The target was a DUF924 domain-containing protein from Gammaproteobacteria.

Target sequence, possibly a single domain: MQYKDVLDFWFNELEVKDWFAKNLDLDEQIRQRFGKLHQSAVQCELYSWREMPEGRLAEIIVLDQFSRNLYRDSAKAFAADALALALAQQAVQLGEDNKLTSEQKSFLYMPICIASPC

Starting nanobody binder, numbered sequentially along the chain: QVQLVESGGGLAQAGGSLRLSCAASGRTSDIPIMAWFRQPPGKEREFVAAGDWIVGTTYYADSVKGRFTISRDNAKNTVYLQMNSLKPEDTAVYYCAAFKNINPAADYDKAYWGQGTQVTVSS

This is the structural model for those sequences.
Amino acid sequence: MQYKDVLDFWFNELEVKDWFAKNLDLDEQIRQRFGKLHQSAVQCELYSWREMPEGRLAEIIVLDQFSRNLYRDSAKAFAADALALALAQQAVQLGEDNKLTSEQKSFLYMPICIASPC
Amino acid sequence: QVQLVESGGGLAQAGGSLRLSCAASGRTSDIPIMAWFRQPPGKEREFVAAGDWIVGTTYYADSVKGRFTISRDNAKNTVYLQMNSLKPEDTAVYYCAAFKNINPAADYDKAYWGQGTQVTVSS
Repeated sequence: MQYKDVLDFWFNELEVKDWFAKNLDLDEQIRQRFGKLHQSAVQCELYSWREMPEGRLAEIIVLDQFSRNLYRDSAKAFAADALALALAQQAVQLGEDNKLTSEQKSFLYMPICIASPC
Repeated sequence: QVQLVESGGGLAQAGGSLRLSCAASGRTSDIPIMAWFRQPPGKEREFVAAGDWIVGTTYYADSVKGRFTISRDNAKNTVYLQMNSLKPEDTAVYYCAAFKNINPAADYDKAYWGQGTQVTVSS
């Protein structure tokens, strides 16, 4: 499983409405396809993805977005929030966010909860 | 708590325009995403458009892309939906929503919702 598989799924296979609508079939699809990857991510085994800006983004999406789909209505949905936040802060500190598109940046920054116009 | 109040709904003719407003009040500083949904007669609520306060990215359902434009006024905590080239199929109750979390799809049920404003498009 490569980080590009995560990005292709999230940005190309899903439609925008899938980001904004509850869909239990989608949740199950994420579980089947990315459940093992998610376990690797929460154990910090995907550190090699951090060599690329898009790899950093993909790791954050797995930790921040997929956790909520896998553990809907459970405290486990938030268990990786601190890790996702730290990775997002590091990406920003290193300027790696500037190599992403605006749409990608929205998901990179989501854990930080940066209010515009701070 | 966040309160959302929609306005600007009404009757329009096909090909016409309407502008919806959604005024947000309360603790709005931790609400990064605002969106419009609609419920056509006898159908389920569906996504229309969204914008984020993070980088200003806007998102549209395919059925409204190119016709509708979401925008915001940060000073007024107000989000707008400019609806051009209206079709009878756009007839629905339009709802404003605000998402306080960082996973819009997974937090749909925890969103703040307005009361809705009726839009009716006649032939």

All structures were computer models, and all effects on binding were predicted from them rather than measured.

The first variant carried asparagine in place of Thr57, a binder CDR2 residue that hydrogen-bonded to target Ser106. The substitution was predicted to benefit binding, and this variant became the reference. Asn57 kept that bond and also reached target Ser102, packing against it and bonding to its side chain and backbone. The longer amide probably bridged the serines as threonine could not.

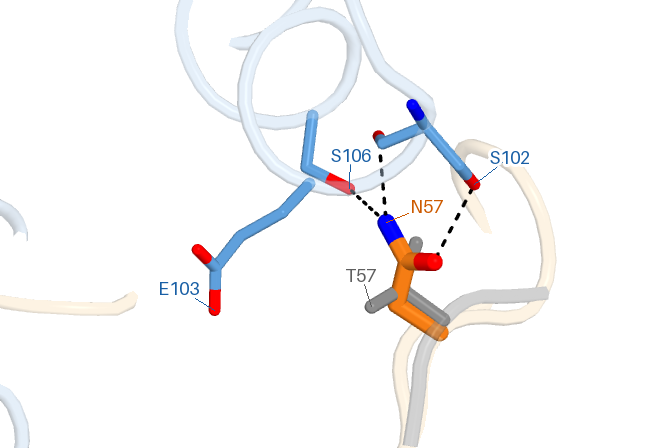
Asparagine in place of Thr57, with the old side chain gray, the new one orange, and target Ser102, Glu103 and Ser106 blue. These views use one predicted model apiece and draw its polar contacts as dashes; the text follows the consensus of the predictions, so the two can differ.

The next variant combined threonine in place of Tyr59 (CDR2) with leucine in place of Asn103 (CDR3). The tyrosine had rested on target Val16, Trp19 and Phe20, while the asparagine bonded to target Asn69 and the Gln65 backbone. Predicted recognition was far poorer than in the reference. Thr59 only grazed Val16 and Phe20, and Leu103 traded hydrogen bonds for packing against target Trp10, Trp19 and Gln65. Either loss could have been responsible.

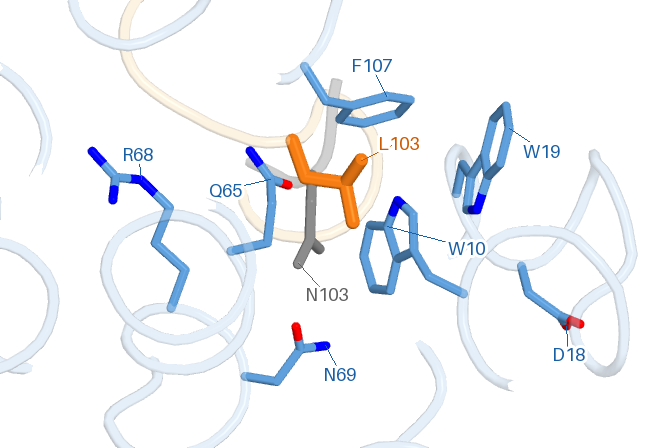
Leucine in place of Asn103, with target Trp10, Trp19, Gln65 and Asn69.

Proline was then put in place of binder Asp107, a CDR3 residue with no consistent target contact. Predicted binding improved, and the reference now held both Asn57 and Pro107. The proline merely brushed target Ser74, Ala75 and Phe78, but binder Pro32 gained contact with target Cys113, and binder Asp109 with Phe78. Because proline restricts the backbone, it may have steadied the loop in a favorable shape.

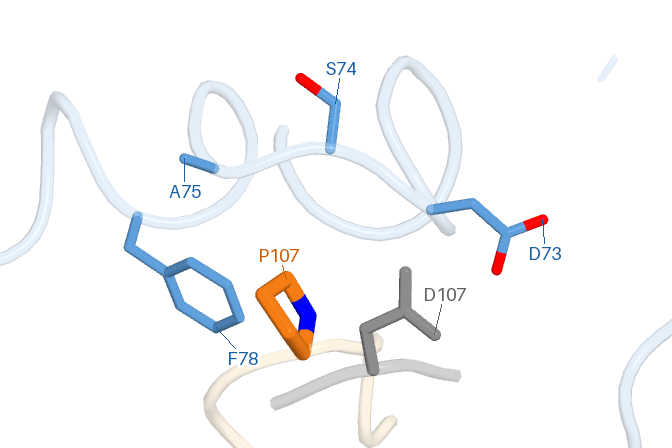
Proline in place of Asp107, with target Asp73, Ser74, Ala75 and Phe78.

Glutamine in place of Asn101 lengthened a CDR3 side chain that bonded to target Asp64 and Gln65 and lay against Arg68, Met110 and Ile114. In the model, this variant engaged the target about as strongly as the reference did, and it was not retained. Gln101 preserved all those interactions, suggesting that the site had room for either amide.

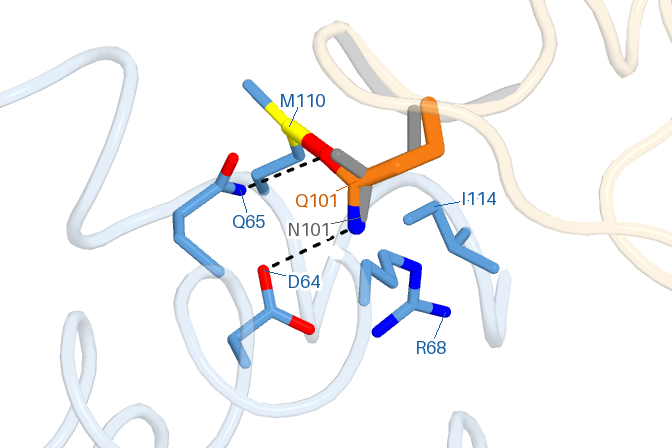
Glutamine in place of Asn101, with target Asp64, Gln65, Arg68, Met110 and Ile114.

Phenylalanine in place of Tyr108 removed the hydroxyl from a CDR3 ring that sat against target Ala75 and Phe78. The computed binding was on par with that of the reference, which stayed unchanged. Phe108 touched the same residues, so the hydroxyl apparently contributed little.

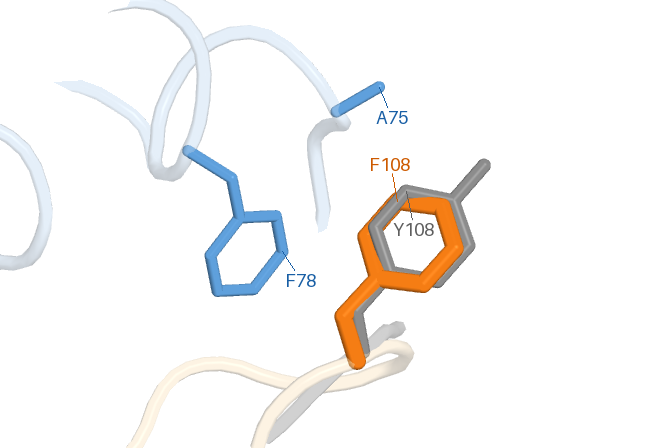
Phenylalanine in place of Tyr108, with target Ala75 and Phe78.

Aspartate in place of binder Asn57 was paired with phenylalanine in place of Asp109, a CDR3 residue that formed a salt bridge with target Arg68 and touched Phe78. The asparagine had linked target Ser102 and Ser106. The pair amounted to a large downgrade in predicted binding. Asp57 bonded to Ser102 and the target's Glu103 backbone but lost Ser106, while Phe109 kept Phe78 without the salt bridge. A carboxylate beside Glu103 and the missing charge partner for Arg68 were both plausible costs.

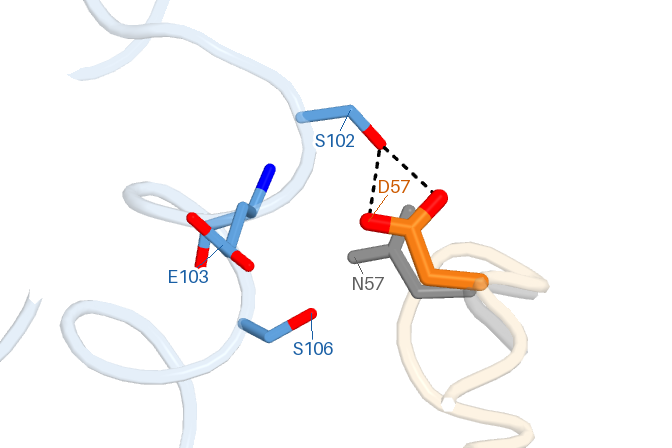
Aspartate in place of Asn57, with target Ser102, Glu103 and Ser106.

Leucine in place of binder Tyr108 exchanged the ring beside target Ala75 and Phe78 for an aliphatic side chain. The substitution was predicted to be neutral and was not kept. Leucine reached both residues, implying that this patch accepted nonpolar bulk whether aromatic or not.

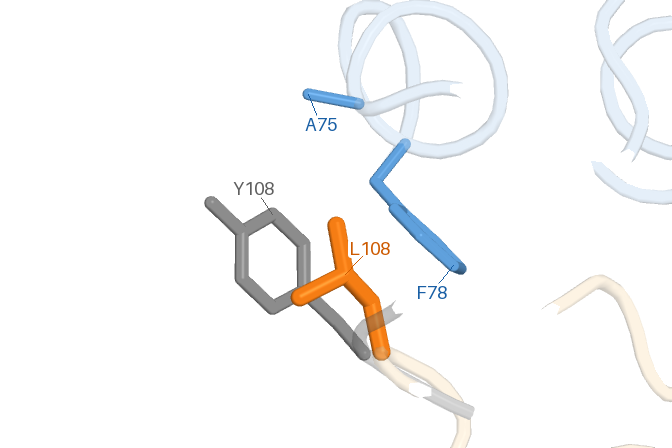
Leucine in place of Tyr108, with target Ala75 and Phe78.

Another variant altered CDR3 with aspartate in place of Asn101 and phenylalanine in place of Ile102. The asparagine had bonded to target Asp64 and Gln65, and the isoleucine had nestled among target Trp19, Phe20, Phe107 and Met110. Modelled recognition roughly equaled that of the reference, which was retained. Asp101 gained a salt bridge with target Arg68 but faced the like charge of Asp64. Phe102 exchanged contact with Trp19 for contact with target Ser106. Gains and losses may have cancelled.

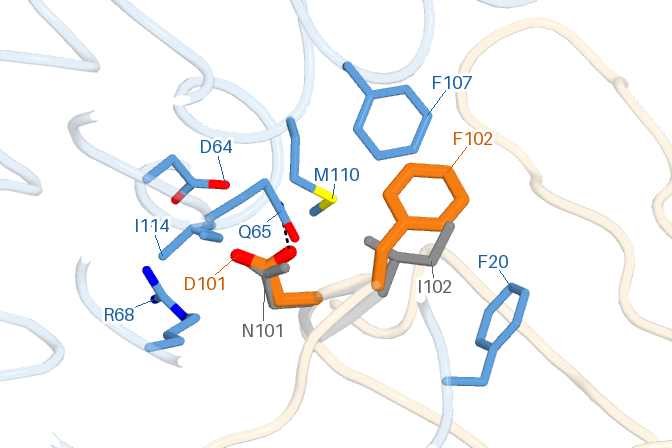
Aspartate in place of Asn101 and phenylalanine in place of Ile102, with target Phe20, Asp64, Gln65, Arg68, Phe107 and Met110.

Phenylalanine was next put in place of binder Tyr59, which covered target Val16, Trp19 and Phe20 and hydrogen-bonded to Ser106. Predicted binding persisted essentially unchanged, and the tyrosine stayed. Phe59 maintained the packing without the hydrogen bond, suggesting that the bond was dispensable.

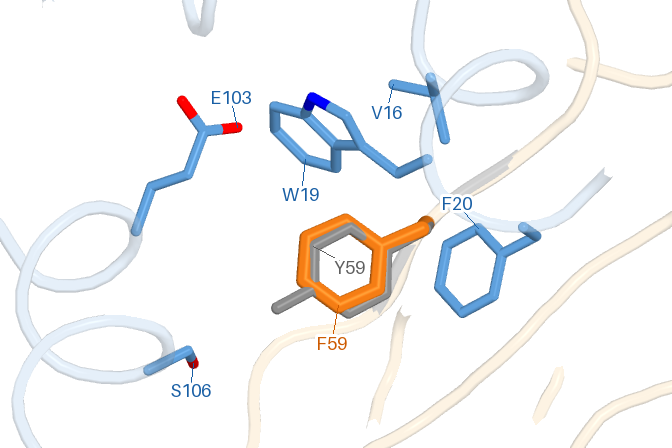
Phenylalanine in place of Tyr59, with target Val16, Trp19, Phe20 and Ser106.

Tyrosine in place of Asn57, together with valine in place of Asn101, replaced binder amides that bonded to target Ser102 and Ser106 and to target Asp64 and Gln65, respectively. This variant was computed to engage the target far less strongly than the reference did. Tyr57 only leaned on target Ser102 and Glu103, and Val101 on Met110 and Ile114. Binder Ile54 also lost its packing against target Ser106, Tyr109 and Met110. Forfeited hydrogen bonds probably mattered, although the substitutions could not be weighed separately.

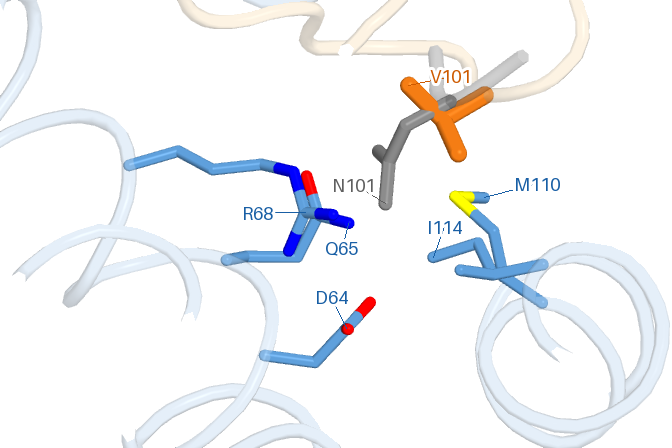
Valine in place of Asn101, with target Asp64, Gln65, Arg68, Met110 and Ile114.

Within CDR2, serine in place of Val55 accompanied arginine in place of Asn57. The valine had touched target Tyr109, and the asparagine had bridged target Ser102 and Ser106. The modelled complex was much looser than the reference. Ser55 bonded to Ser106 and Arg57 formed a salt bridge with target Glu103. These gains apparently failed to offset the loss of the asparagine's bonds, the valine's packing, and contacts from binder Ile54 to target Ser106 and Met110.

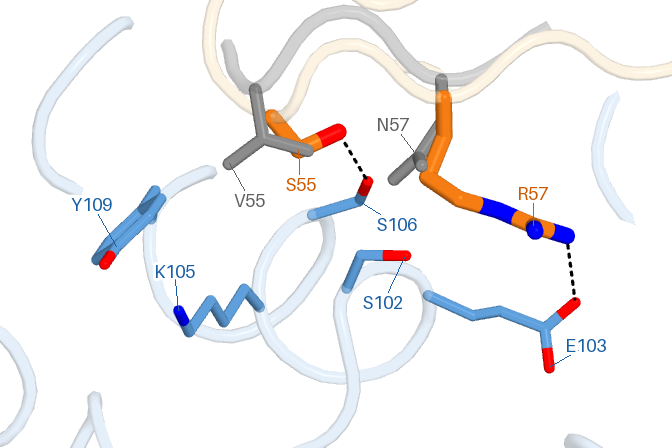
Serine in place of Val55 and arginine in place of Asn57, with target Ser102, Glu103, Ser106 and Tyr109.

Serine in place of binder Tyr59 kept a hydroxyl but removed the ring that covered target Val16, Trp19 and Phe20. This was a severe downgrade in expected binding. Ser59 reached only Val16 and made no bond to target Ser106. Since phenylalanine had been tolerated, lost hydrophobic packing was the likely cause, and it could also explain the earlier result with Thr59.

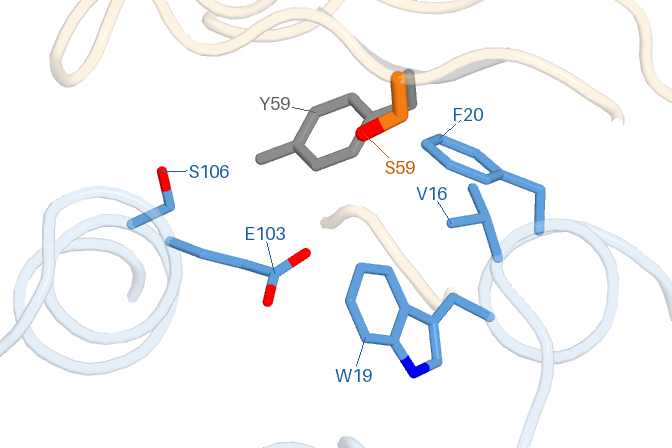
Serine in place of Tyr59, with target Val16, Trp19, Phe20 and Ser106.

Aspartate in place of binder Asn103 put a charge on a residue that, in the reference, bonded to target Asn69, Arg72 and the Gln65 backbone. The substitution was predicted to be detrimental. Asp103 formed a salt bridge with Arg72 but lost the bonds to Gln65 and Asn69. A carboxylate cannot donate hydrogen bonds as an amide does, and the ion pair apparently did not compensate.

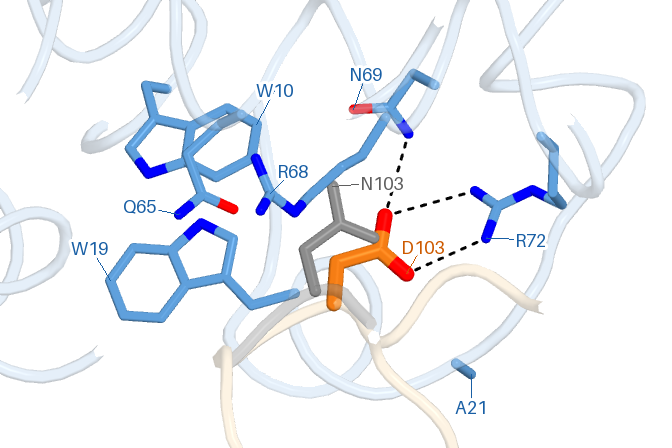
Aspartate in place of Asn103, with target Gln65, Arg68, Asn69 and Arg72.

Phenylalanine was put in place of binder Asn57, the link between target Ser102 and Ser106, with no accompanying substitution. Predicted recognition was poorer than in the reference. The ring lay against target Ser102 and Glu103 without hydrogen bonding, and binder Ile54 lost contact with Ser106. Like the aspartate, tyrosine and arginine tried here, it failed to bridge the serines, which supported that bridge as the source of asparagine's advantage.

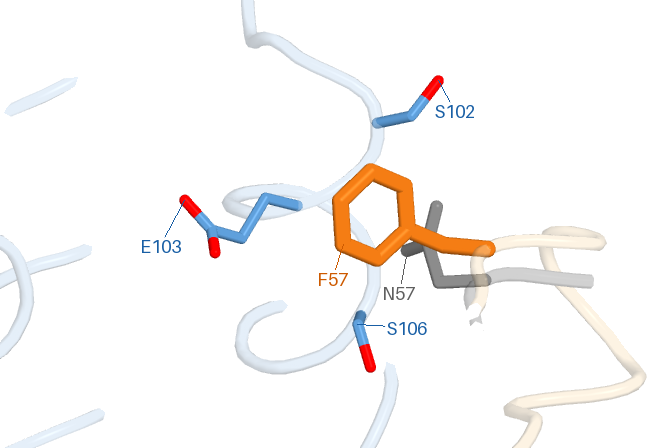
Phenylalanine in place of Asn57, with target Ser102, Glu103 and Ser106.

A further CDR3 variant joined phenylalanine in place of Ile102 with glycine in place of Pro104. The isoleucine had contacted target Trp19, Phe20, Phe107 and Met110, and the proline's backbone had bonded to target Arg72. Computed binding improved, and both substitutions were kept. Phe102 packed against target Phe20, Ser106, Phe107 and Met110. Gly104 and binder Asn103 formed backbone-to-backbone hydrogen bonds with Phe20 and Trp19, respectively. Glycine has the flexibility and backbone NH that proline lacks, which may have allowed this pairing, but neither substitution was tested alone.

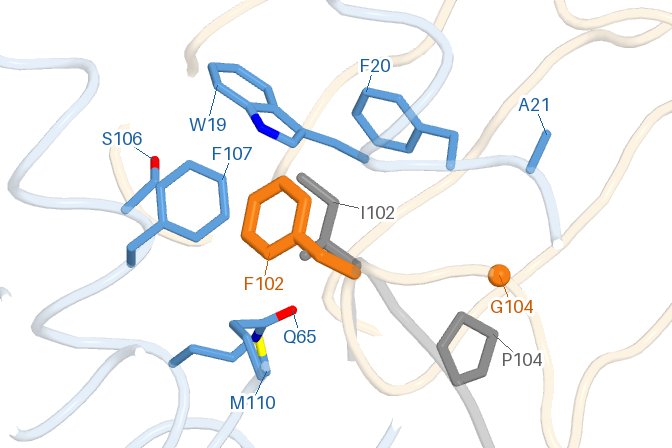
Phenylalanine in place of Ile102 and glycine in place of Pro104, with target Trp19, Phe20, Ser106, Phe107 and Met110.

This variant, carrying Asn57, Phe102, Gly104 and Pro107, was the best overall. Its interface was modelled with confidence, and its predicted binding was far better than that of the starting nanobody.

Final sequence: QVQLVESGGGLAQAGGSLRLSCAASGRTSDIPIMAWFRQPPGKEREFVAAGDWIVGNTYYADSVKGRFTISRDNAKNTVYLQMNSLKPEDTAVYYCAAFKNFNGAAPYDKAYWGQGTQVTVSS

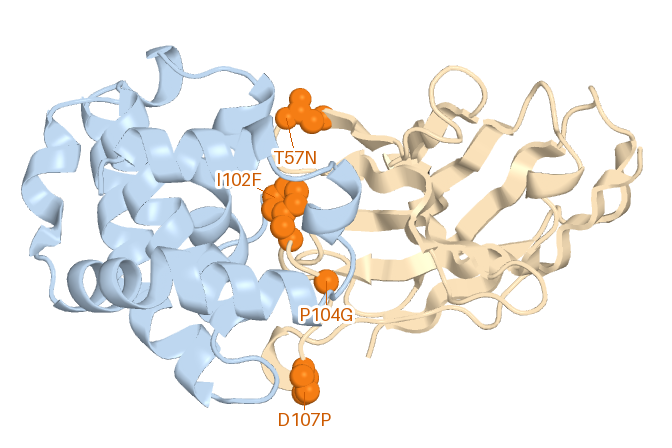
The final complex, with the target pale blue, the binder pale orange, and side chains that differ from the start as orange spheres.

Taken together, the predictions favored hydrophobic cover for the target's Val16, Trp19 and Phe20. Tyrosine or phenylalanine served at binder position 59, with Ile33, Phe37, Phe47 and Ala50 of the binder also surrounding Phe20. A large nonpolar residue at binder position 102 suited target Phe107 and Met110, and an aromatic residue or leucine at 108 suited target Phe78.

At the polar sites, the predictions favored neutral amides: asparagine at binder position 57 for target Ser102 and Ser106, asparagine or glutamine at 101 for target Asp64 and Gln65, and asparagine at 103 for target Gln65, Asn69 and Arg72. The best design also kept binder Asp109 opposite target Arg68, and its CDR3 appeared to benefit from proline at 107 and from glycine at 104 combined with phenylalanine at 102.

The predictions argued against small side chains at binder position 59, aromatic rings at 57, and trading an amide's hydrogen bonds for a salt bridge.